The binder covered a surface of dihydroneopterin aldolase, from Bacteroidota, made up of a strand near the start of the chain, part of another strand, and a stretch of loops and short helices. The target sequence, possibly one domain of the enzyme, was: MKKISLVLEGMRFFGHYGYYTEERMLLTELKMDLSLDFKIPDKELLNLEDSLNYETIYKLIQSEMKQPEALLENIAKRVLQTIKGFDSRIENCQLTIYKKVQLGGAIQNVALKFGD

The binder was a nanobody with this starting sequence: QVQLVESGGGLVQAGDSLRLSCAASGRTSSISLMAWFRQAPGKEREFVAAIGRSGRVMYYADSVRGRFTISKDNAKNTVNLRMNSLKSEDTAIYYCAAREEYRGSSVFIAKKYAYWGQGTQVTVSS

Predicted structure:
Amino acid sequence: MKKISLVLEGMRFFGHYGYYTEERMLLTELKMDLSLDFKIPDKELLNLEDSLNYETIYKLIQSEMKQPEALLENIAKRVLQTIKGFDSRIENCQLTIYKKVQLGGAIQNVALKFGD
Amino acid sequence: QVQLVESGGGLVQAGDSLRLSCAASGRTSSISLMAWFRQAPGKEREFVAAIGRSGRVMYYADSVRGRFTISKDNAKNTVNLRMNSLKSEDTAIYYCAAREEYRGSSVFIAKKYAYWGQGTQVTVSS
């Protein structure tokens, strides 16, 4: 088996996310990057089913992101679980969630990295 | 038709970084996927990395995962390959390739790419 890494960069989602009730009353933007590995057959000729459909992966995440959520950790857990359950060839999923913050300084956002 | 011109190859030492560029010209609006392949002496041409039209969907071979980064400058129709932590095993002629459609096709299959550059040599010495 050979492995290929798939990267989806710069995904944007709008929903009711955040620890504070005031945040969840508003439509909040989260940005995400996803990296995953998937296994392919070590054979000379490959067919359609040997490749992972990134559009399906994106739609799975989009569906998960419709749910309101207070904790970014729970968002990541649900998204990673859904991706891993989609195709047994998927390994080493890493999700980075970016949220804008105001911390009294020059920090634009906090990036949290989650792995499986 | 589409023309691809690679640049940035050269001789470097193991552990160094190098940046390859591929400039695309001609009827580039039909190109949906651009890729880098490489061929070492006595070996078959192998997939390295690919990037979609938007610059937001990328594929990497396992052998370069975490070391190489493919990126795209849509304004200049240029695809770049940043190669970090180079190893002697990375020594090869690097080819830029492009294809018009890849929906339902494997991105790592060289035969599916219609357009190819002439290649640029990368040599990594110990």

All structures and outcomes here were predicted by computation, and no binding was measured. Residues are numbered sequentially along each chain, without an antibody numbering scheme.

At the start, binder residues 56 to 62, in and just beyond CDR2, ran along the target strand from Lys3 to Glu9, forming backbone hydrogen bonds. CDR3 lay against target Ile4, Ile40, Leu46 and Tyr54. Each mutant carried two replacements in the binder and was compared with the parent sequence, the best design up to that point.

The first mutant changed Val57 to Met and Ser106 to Glu. Val57 had packed on target Leu8 and Tyr54, while Ser106 grazed target Leu46. The modelled interaction got weaker, and no reliable pose emerged. A long methionine may fit poorly where compact valine sat, though the added charge could also be responsible.

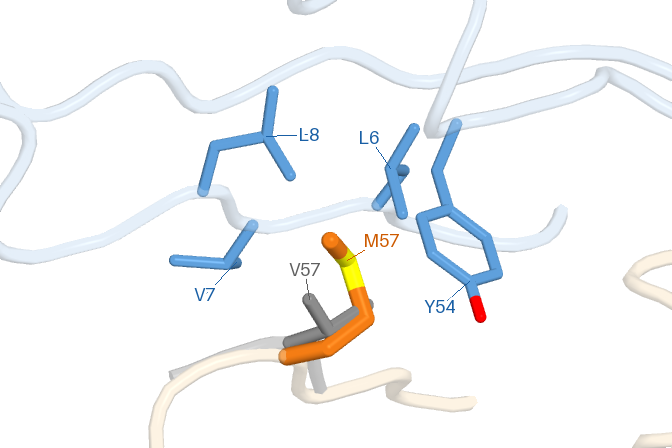
Val57 to Met near target Leu8 and Tyr54, with the old side chain gray, the new one orange and target residues blue. The close-ups each come from a single predicted structure, whose polar contacts are dashed; a bond that most other predictions lack is treated as absent in the text.

Gly104 to Leu was paired with Phe108 to Trp. The glycine had brushed target Leu48, and the phenylalanine rested on target Ile4, Ile40 and Leu46. This pair weakened the modelled interaction and left the placement uncertain. Both replacements added bulk, possibly crowding CDR3.

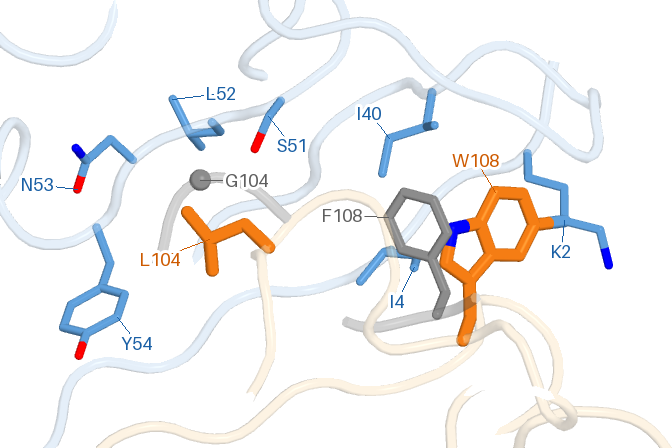
Phe108 to Trp and Gly104 to Leu, with target Ile4, Ile40 and Leu52.

Next came Tyr59 to Asp and Tyr102 to Phe. Tyr59 had lain on target Ile4 and Leu6, and Tyr102 on target Tyr54. The modelled interaction was weaker, with no dependable pose. Putting a carboxylate against hydrophobic side chains was probably the greater cost.

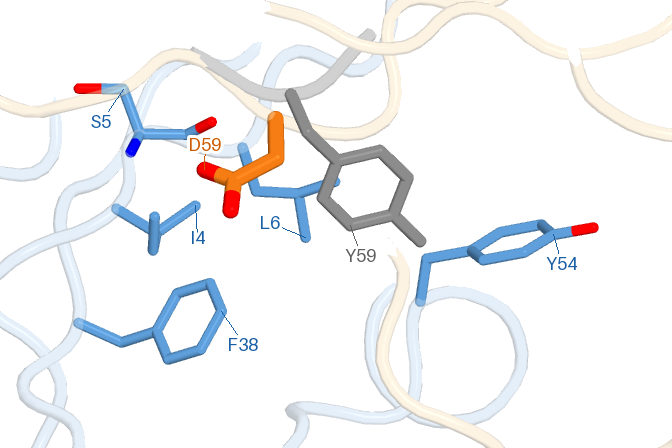
Tyr59 to Asp, laid onto the parent pose, beside target Ile4 and Leu6.

Another mutant combined Gly104 to Gln, at the edge of target Leu48, with Ile109 to Leu, where isoleucine packed on target Leu46. The modelled interaction weakened. Without a trustworthy pose, no contact explained why.

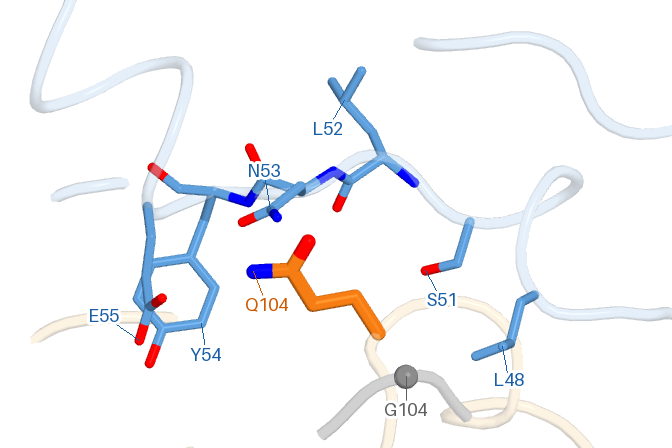
Gly104 to Gln, laid onto the parent pose, near target Leu48 and Leu52.

Met58 to Leu was tested with Gly104 to Asp. Met58 had made a backbone hydrogen bond to target Val7 and packed on Val7 and Glu9; Gly104 just reached target Leu48. A weaker modelled interaction resulted, without a settled pose. Branched leucine may lie less well across the strand, or aspartate may disturb CDR3.

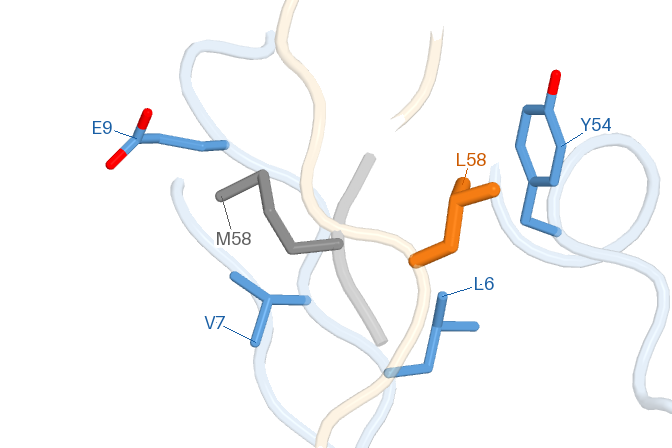
Met58 to Leu, laid onto the parent pose, with target Val7 and Glu9.

Gly55 to Phe and Tyr59 to Phe altered a residue that skimmed target Glu9 and one that covered target Ile4 and Leu6. The modelled interaction was essentially unchanged, and the parent sequence stayed. Phe55 reached target Tyr58, while Phe59 kept the old contacts and added target Tyr54. The ring at 59 apparently sufficed without its hydroxyl in this pose.

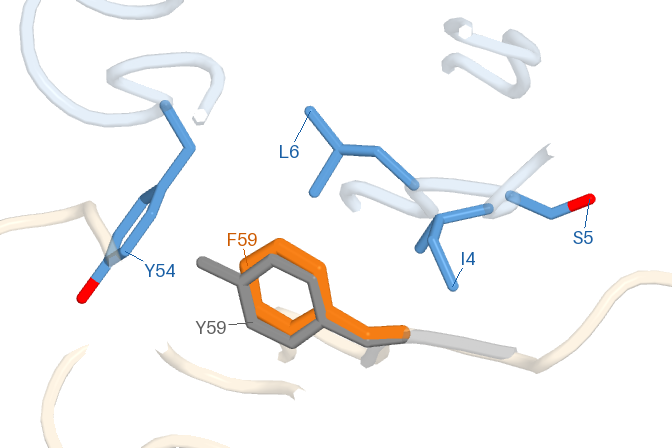
Tyr59 to Phe among target Ile4, Leu6 and Tyr54.

Val57 to Phe, at the contact with target Leu8 and Tyr54, was joined by Gly104 to Met, beside target Leu48. The modelled interaction became weaker, and the binder could not be placed with confidence. Either enlarged side chain may have lacked room.

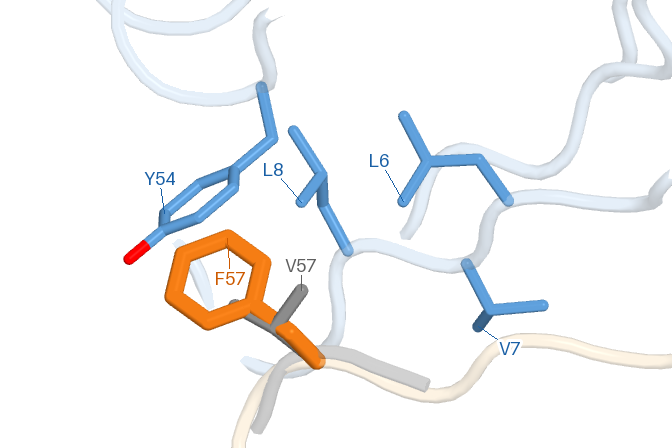
Val57 to Phe, laid onto the parent pose, near target Leu8 and Tyr54.

Arg56 to Ile accompanied Ile109 to Leu. Arg56 had formed both a backbone hydrogen bond and a salt bridge with target Glu9, and Ile109 had leaned on target Leu46. The outcome was a weaker modelled interaction and an unresolved pose. Isoleucine cannot form a salt bridge, but Leu109 had also appeared in an earlier weakened mutant, so the cause remained open.

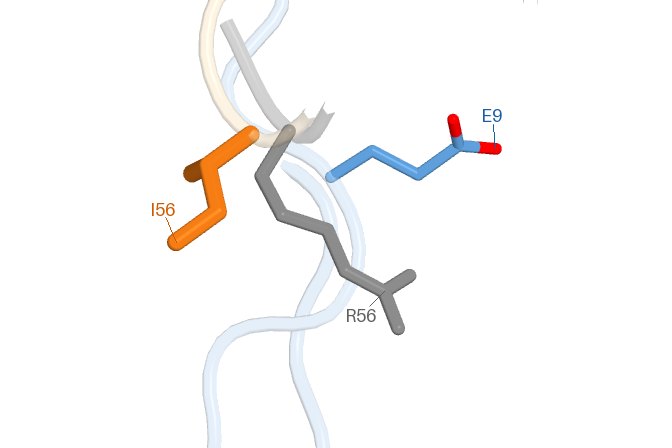
Arg56 to Ile beside target Glu9.

Gly52 to Gln was combined with Gly104 to Ser. Gly52 had no consistent target contact, and Gly104 only a glancing one with target Leu48. The modelled interaction got stronger, and this mutant became the parent sequence. Ser104 hydrogen-bonded to the backbone of target Leu52, and Gln52 lightly touched target Tyr54. Binder Arg103 now packed on target Leu48 and binder Ser105 on target Ile40 and Asp50, although binder Phe108 left target Leu46. A small hydroxyl side chain may have helped seat CDR3, but its effect was not separated from that of Gln52.

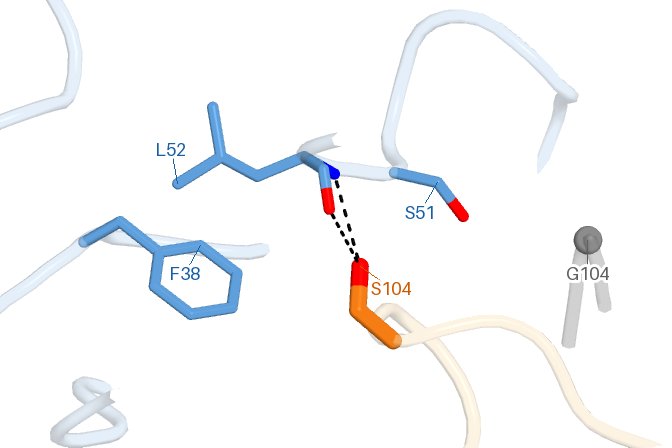
Gly104 to Ser near target Ser51 and Leu52, with the old binder laid onto the new pose.

In this parent, Tyr102 to Glu and Ile109 to Phe changed residues that grazed the target, the former at Tyr54 and the latter at Glu44 and Leu46. The modelled interaction got much weaker, with no credible pose. Such light contacts hardly explained the loss; the new charge or bulk may have reshaped CDR3.

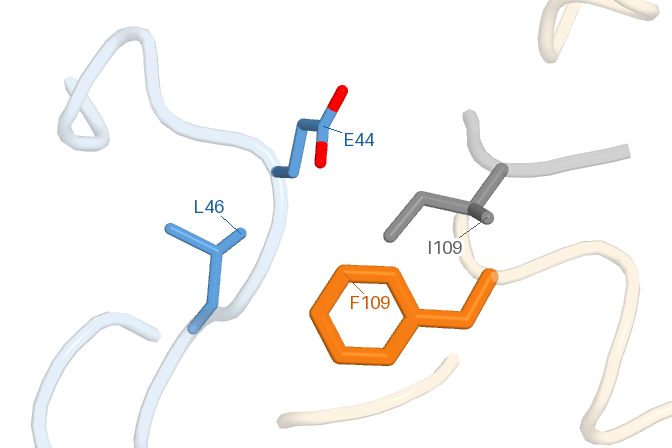
Ile109 to Phe beside target Glu44 and Leu46.

Ser105 to Ile was made with Lys111 to Arg. Ser105 had nestled against target Ile40, Asp50 and Ser51, and Lys111 formed a salt bridge with target Glu44. The modelled interaction weakened. Arg111 kept the bridge, while Ile105 retained target Ser51 but traded Ile40 and Asp50 for Leu46, which binder Phe108 also regained. The partly polar site may suit serine better.

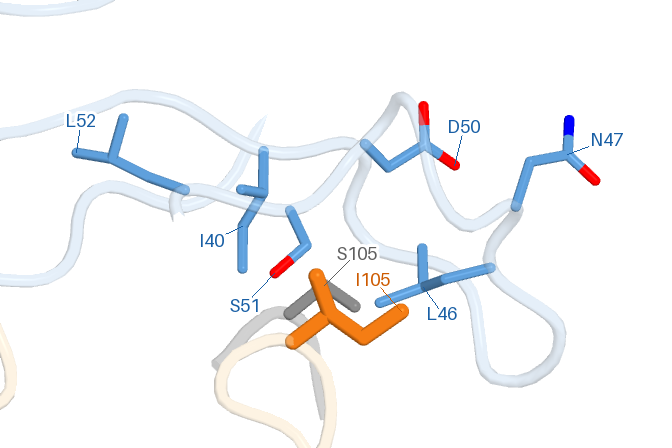
Ser105 to Ile among target Ile40, Leu46, Asp50 and Ser51.

Arg56 to Glu came with Tyr102 to Gln. Arg56 had a backbone hydrogen bond to target Glu9, and Tyr102 a slight contact with target Tyr54. Here the modelled interaction weakened sharply, leaving no reliable pose. Repulsion between Glu56 and target Glu9 was plausible, as was a cost from losing the ring at 102.

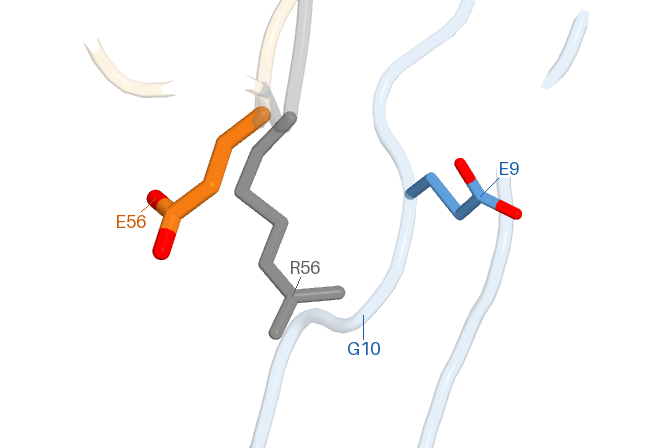
Arg56 to Glu near target Glu9 and Gly10.

Arg103 to Trp and Ser104 to Ala replaced neighbors that had, respectively, packed on target Leu48 and hydrogen-bonded to the backbone of target Leu52. The modelled interaction was far weaker, and the pose uncertain. Alanine lacks the bonding hydroxyl, but the rigid tryptophan could equally have displaced the loop.

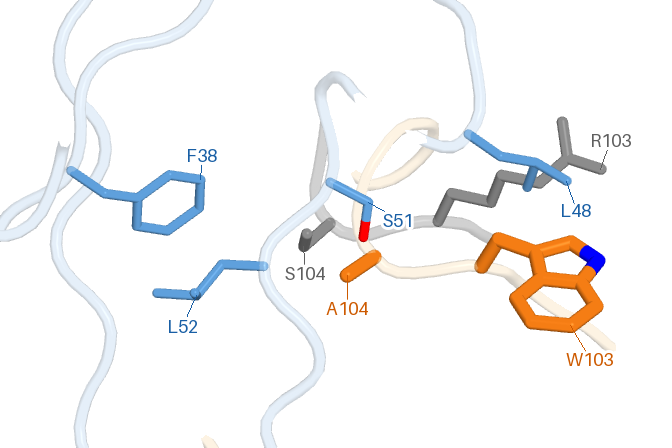
Arg103 to Trp and Ser104 to Ala, with target Leu48 and Leu52.

Leu33 to Ala, in CDR1, was paired with Phe108 to Leu. Leu33 had no regular target contact, whereas Phe108 lay on target Lys2, Ile4 and Ile40. The modelled interaction strengthened, making this the new parent sequence. The binder shifted, and Leu108 packed on target Ile4, Ile40, Leu46 and Ser51; Ala33 still made no steady contact. Binder Tyr59 gained packing on target Phe38 and a hydrogen bond to the backbone of target Leu52.

The shift cost the binder its Ser104 hydrogen bond, the packing of Ser105 on target Ile40 and a salt bridge from Asp62 to target Lys3. It also brought the Glu44 residues of the two chains close together. Leucine may have fitted the hydrophobic patch well enough to outweigh these costs, though Ala33 could have contributed indirectly.

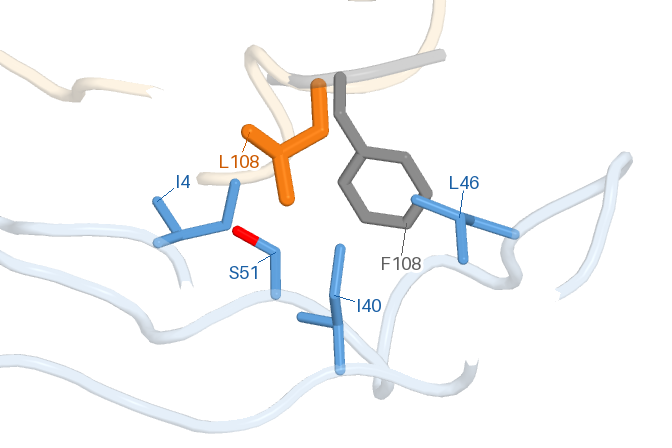
Phe108 to Leu among target Ile4, Ile40, Leu46 and Ser51, with the old binder laid onto the new pose.

Gln52 to Glu and Ser105 to Leu followed. Gln52 had been resting on target Tyr54, and Ser105 on target Asn53. The modelled interaction became much weaker. Glu52 hydrogen-bonded to target Tyr54, and Leu105 met target Leu46, Asp50 and Ser51, but binder Tyr59 lost its contacts with target Phe38 and Leu52. The new contacts perhaps came at the expense of better seating overall.

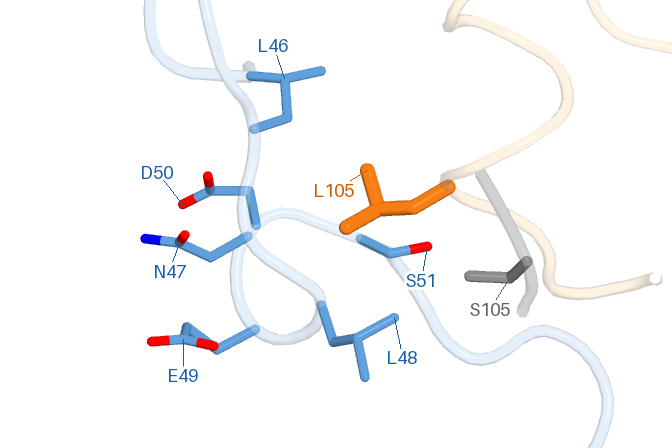
Ser105 to Leu near target Leu46, Asp50 and Ser51, with the old binder laid onto the new pose.

Val57 to Leu was tried with Ser106 to Asp. The valine had packed on target Leu8 and Tyr54, and the serine brushed target Leu48. A far weaker modelled interaction followed, with no dependable pose. This echoed the earlier losses with larger residues at 57, although an acid at 106 again confounded the comparison.

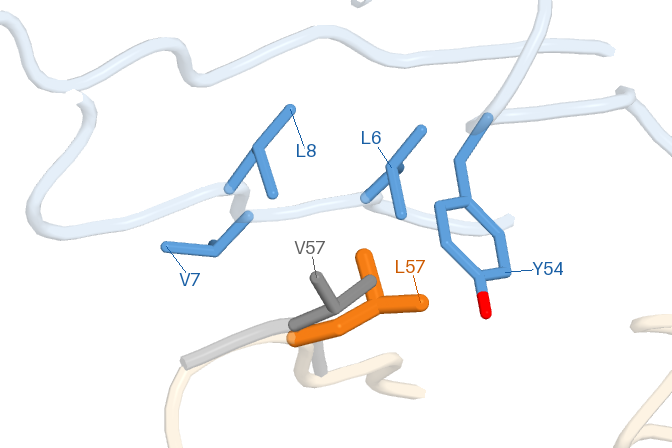
Val57 to Leu beside target Leu8 and Tyr54.

Ser104 to Gly and Ala114 to Gly changed residues with no steady target contact in this parent. The modelled interaction held about level, and the parent sequence was kept. Gly104 just touched target Asn53, and Gly114 stayed clear. Serine at 104 seemed dispensable once the pose had shifted.

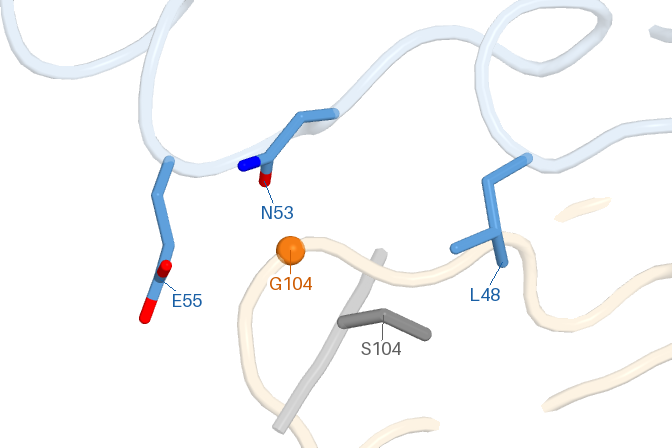
Ser104 to Gly near target Leu48, Asn53 and Glu55.

Ser32 to Glu and Glu101 to Asp involved two residues without lasting target contacts. The modelled interaction showed no clear change, so neither replacement was adopted. The new side chains also stayed off the target, which probably explains the tolerance.

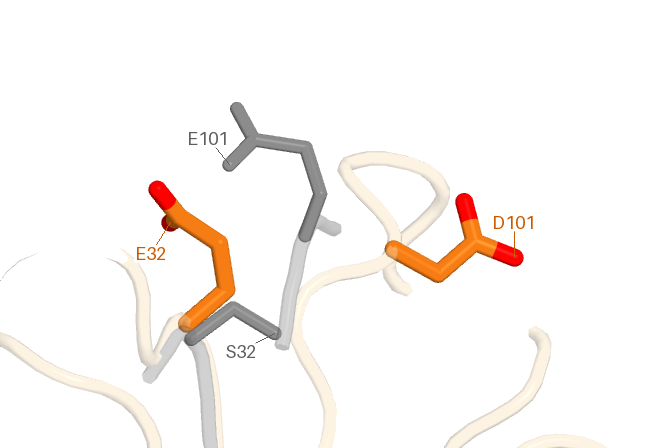
Ser32 to Glu and Glu101 to Asp, with no target residue near enough to be drawn.

The best design therefore carried Leu33 to Ala, Gly52 to Gln, Gly104 to Ser and Phe108 to Leu. Its modelled interaction was much stronger than at the start, and its interface was predicted with moderate confidence. Its sequence was: QVQLVESGGGLVQAGDSLRLSCAASGRTSSISAMAWFRQAPGKEREFVAAIQRSGRVMYYADSVRGRFTISKDNAKNTVNLRMNSLKSEDTAIYYCAAREEYRSSSVLIAKKYAYWGQGTQVTVSS

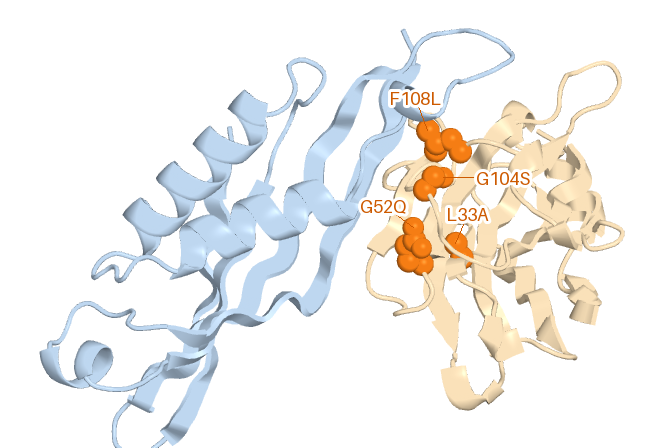
The final complex, with the target pale blue, the binder pale orange and the side chains that differ from the start as orange spheres.

For this target, the predictions favor a binder that pairs with the exposed strand through the backbones of Arg56, Met58, Tyr60 and Asp62, supported by a salt bridge from binder Arg65 to target Asp37. They favor compact valine at binder position 57, against target Leu8 and Tyr54, and an aromatic ring at 59 over target Ile4 and Leu6, with tyrosine also able to bond to the backbone of target Leu52. The target's hydrophobic patch of Ile4, Ile40 and Leu46 appears best served by medium aliphatic residues, Leu108 and Ile109 in the binder. The favored design also has glutamine at 52 against target Tyr54, tyrosine at 102, and small residues at 104 and 105.

The predictions disfavor added bulk at binder positions 57, 104, 105, 108 and 109, loss of the arginine at 56, and acids at 59, 102 and 106. Since every replacement was tested in a pair, each of these preferences remains an inference.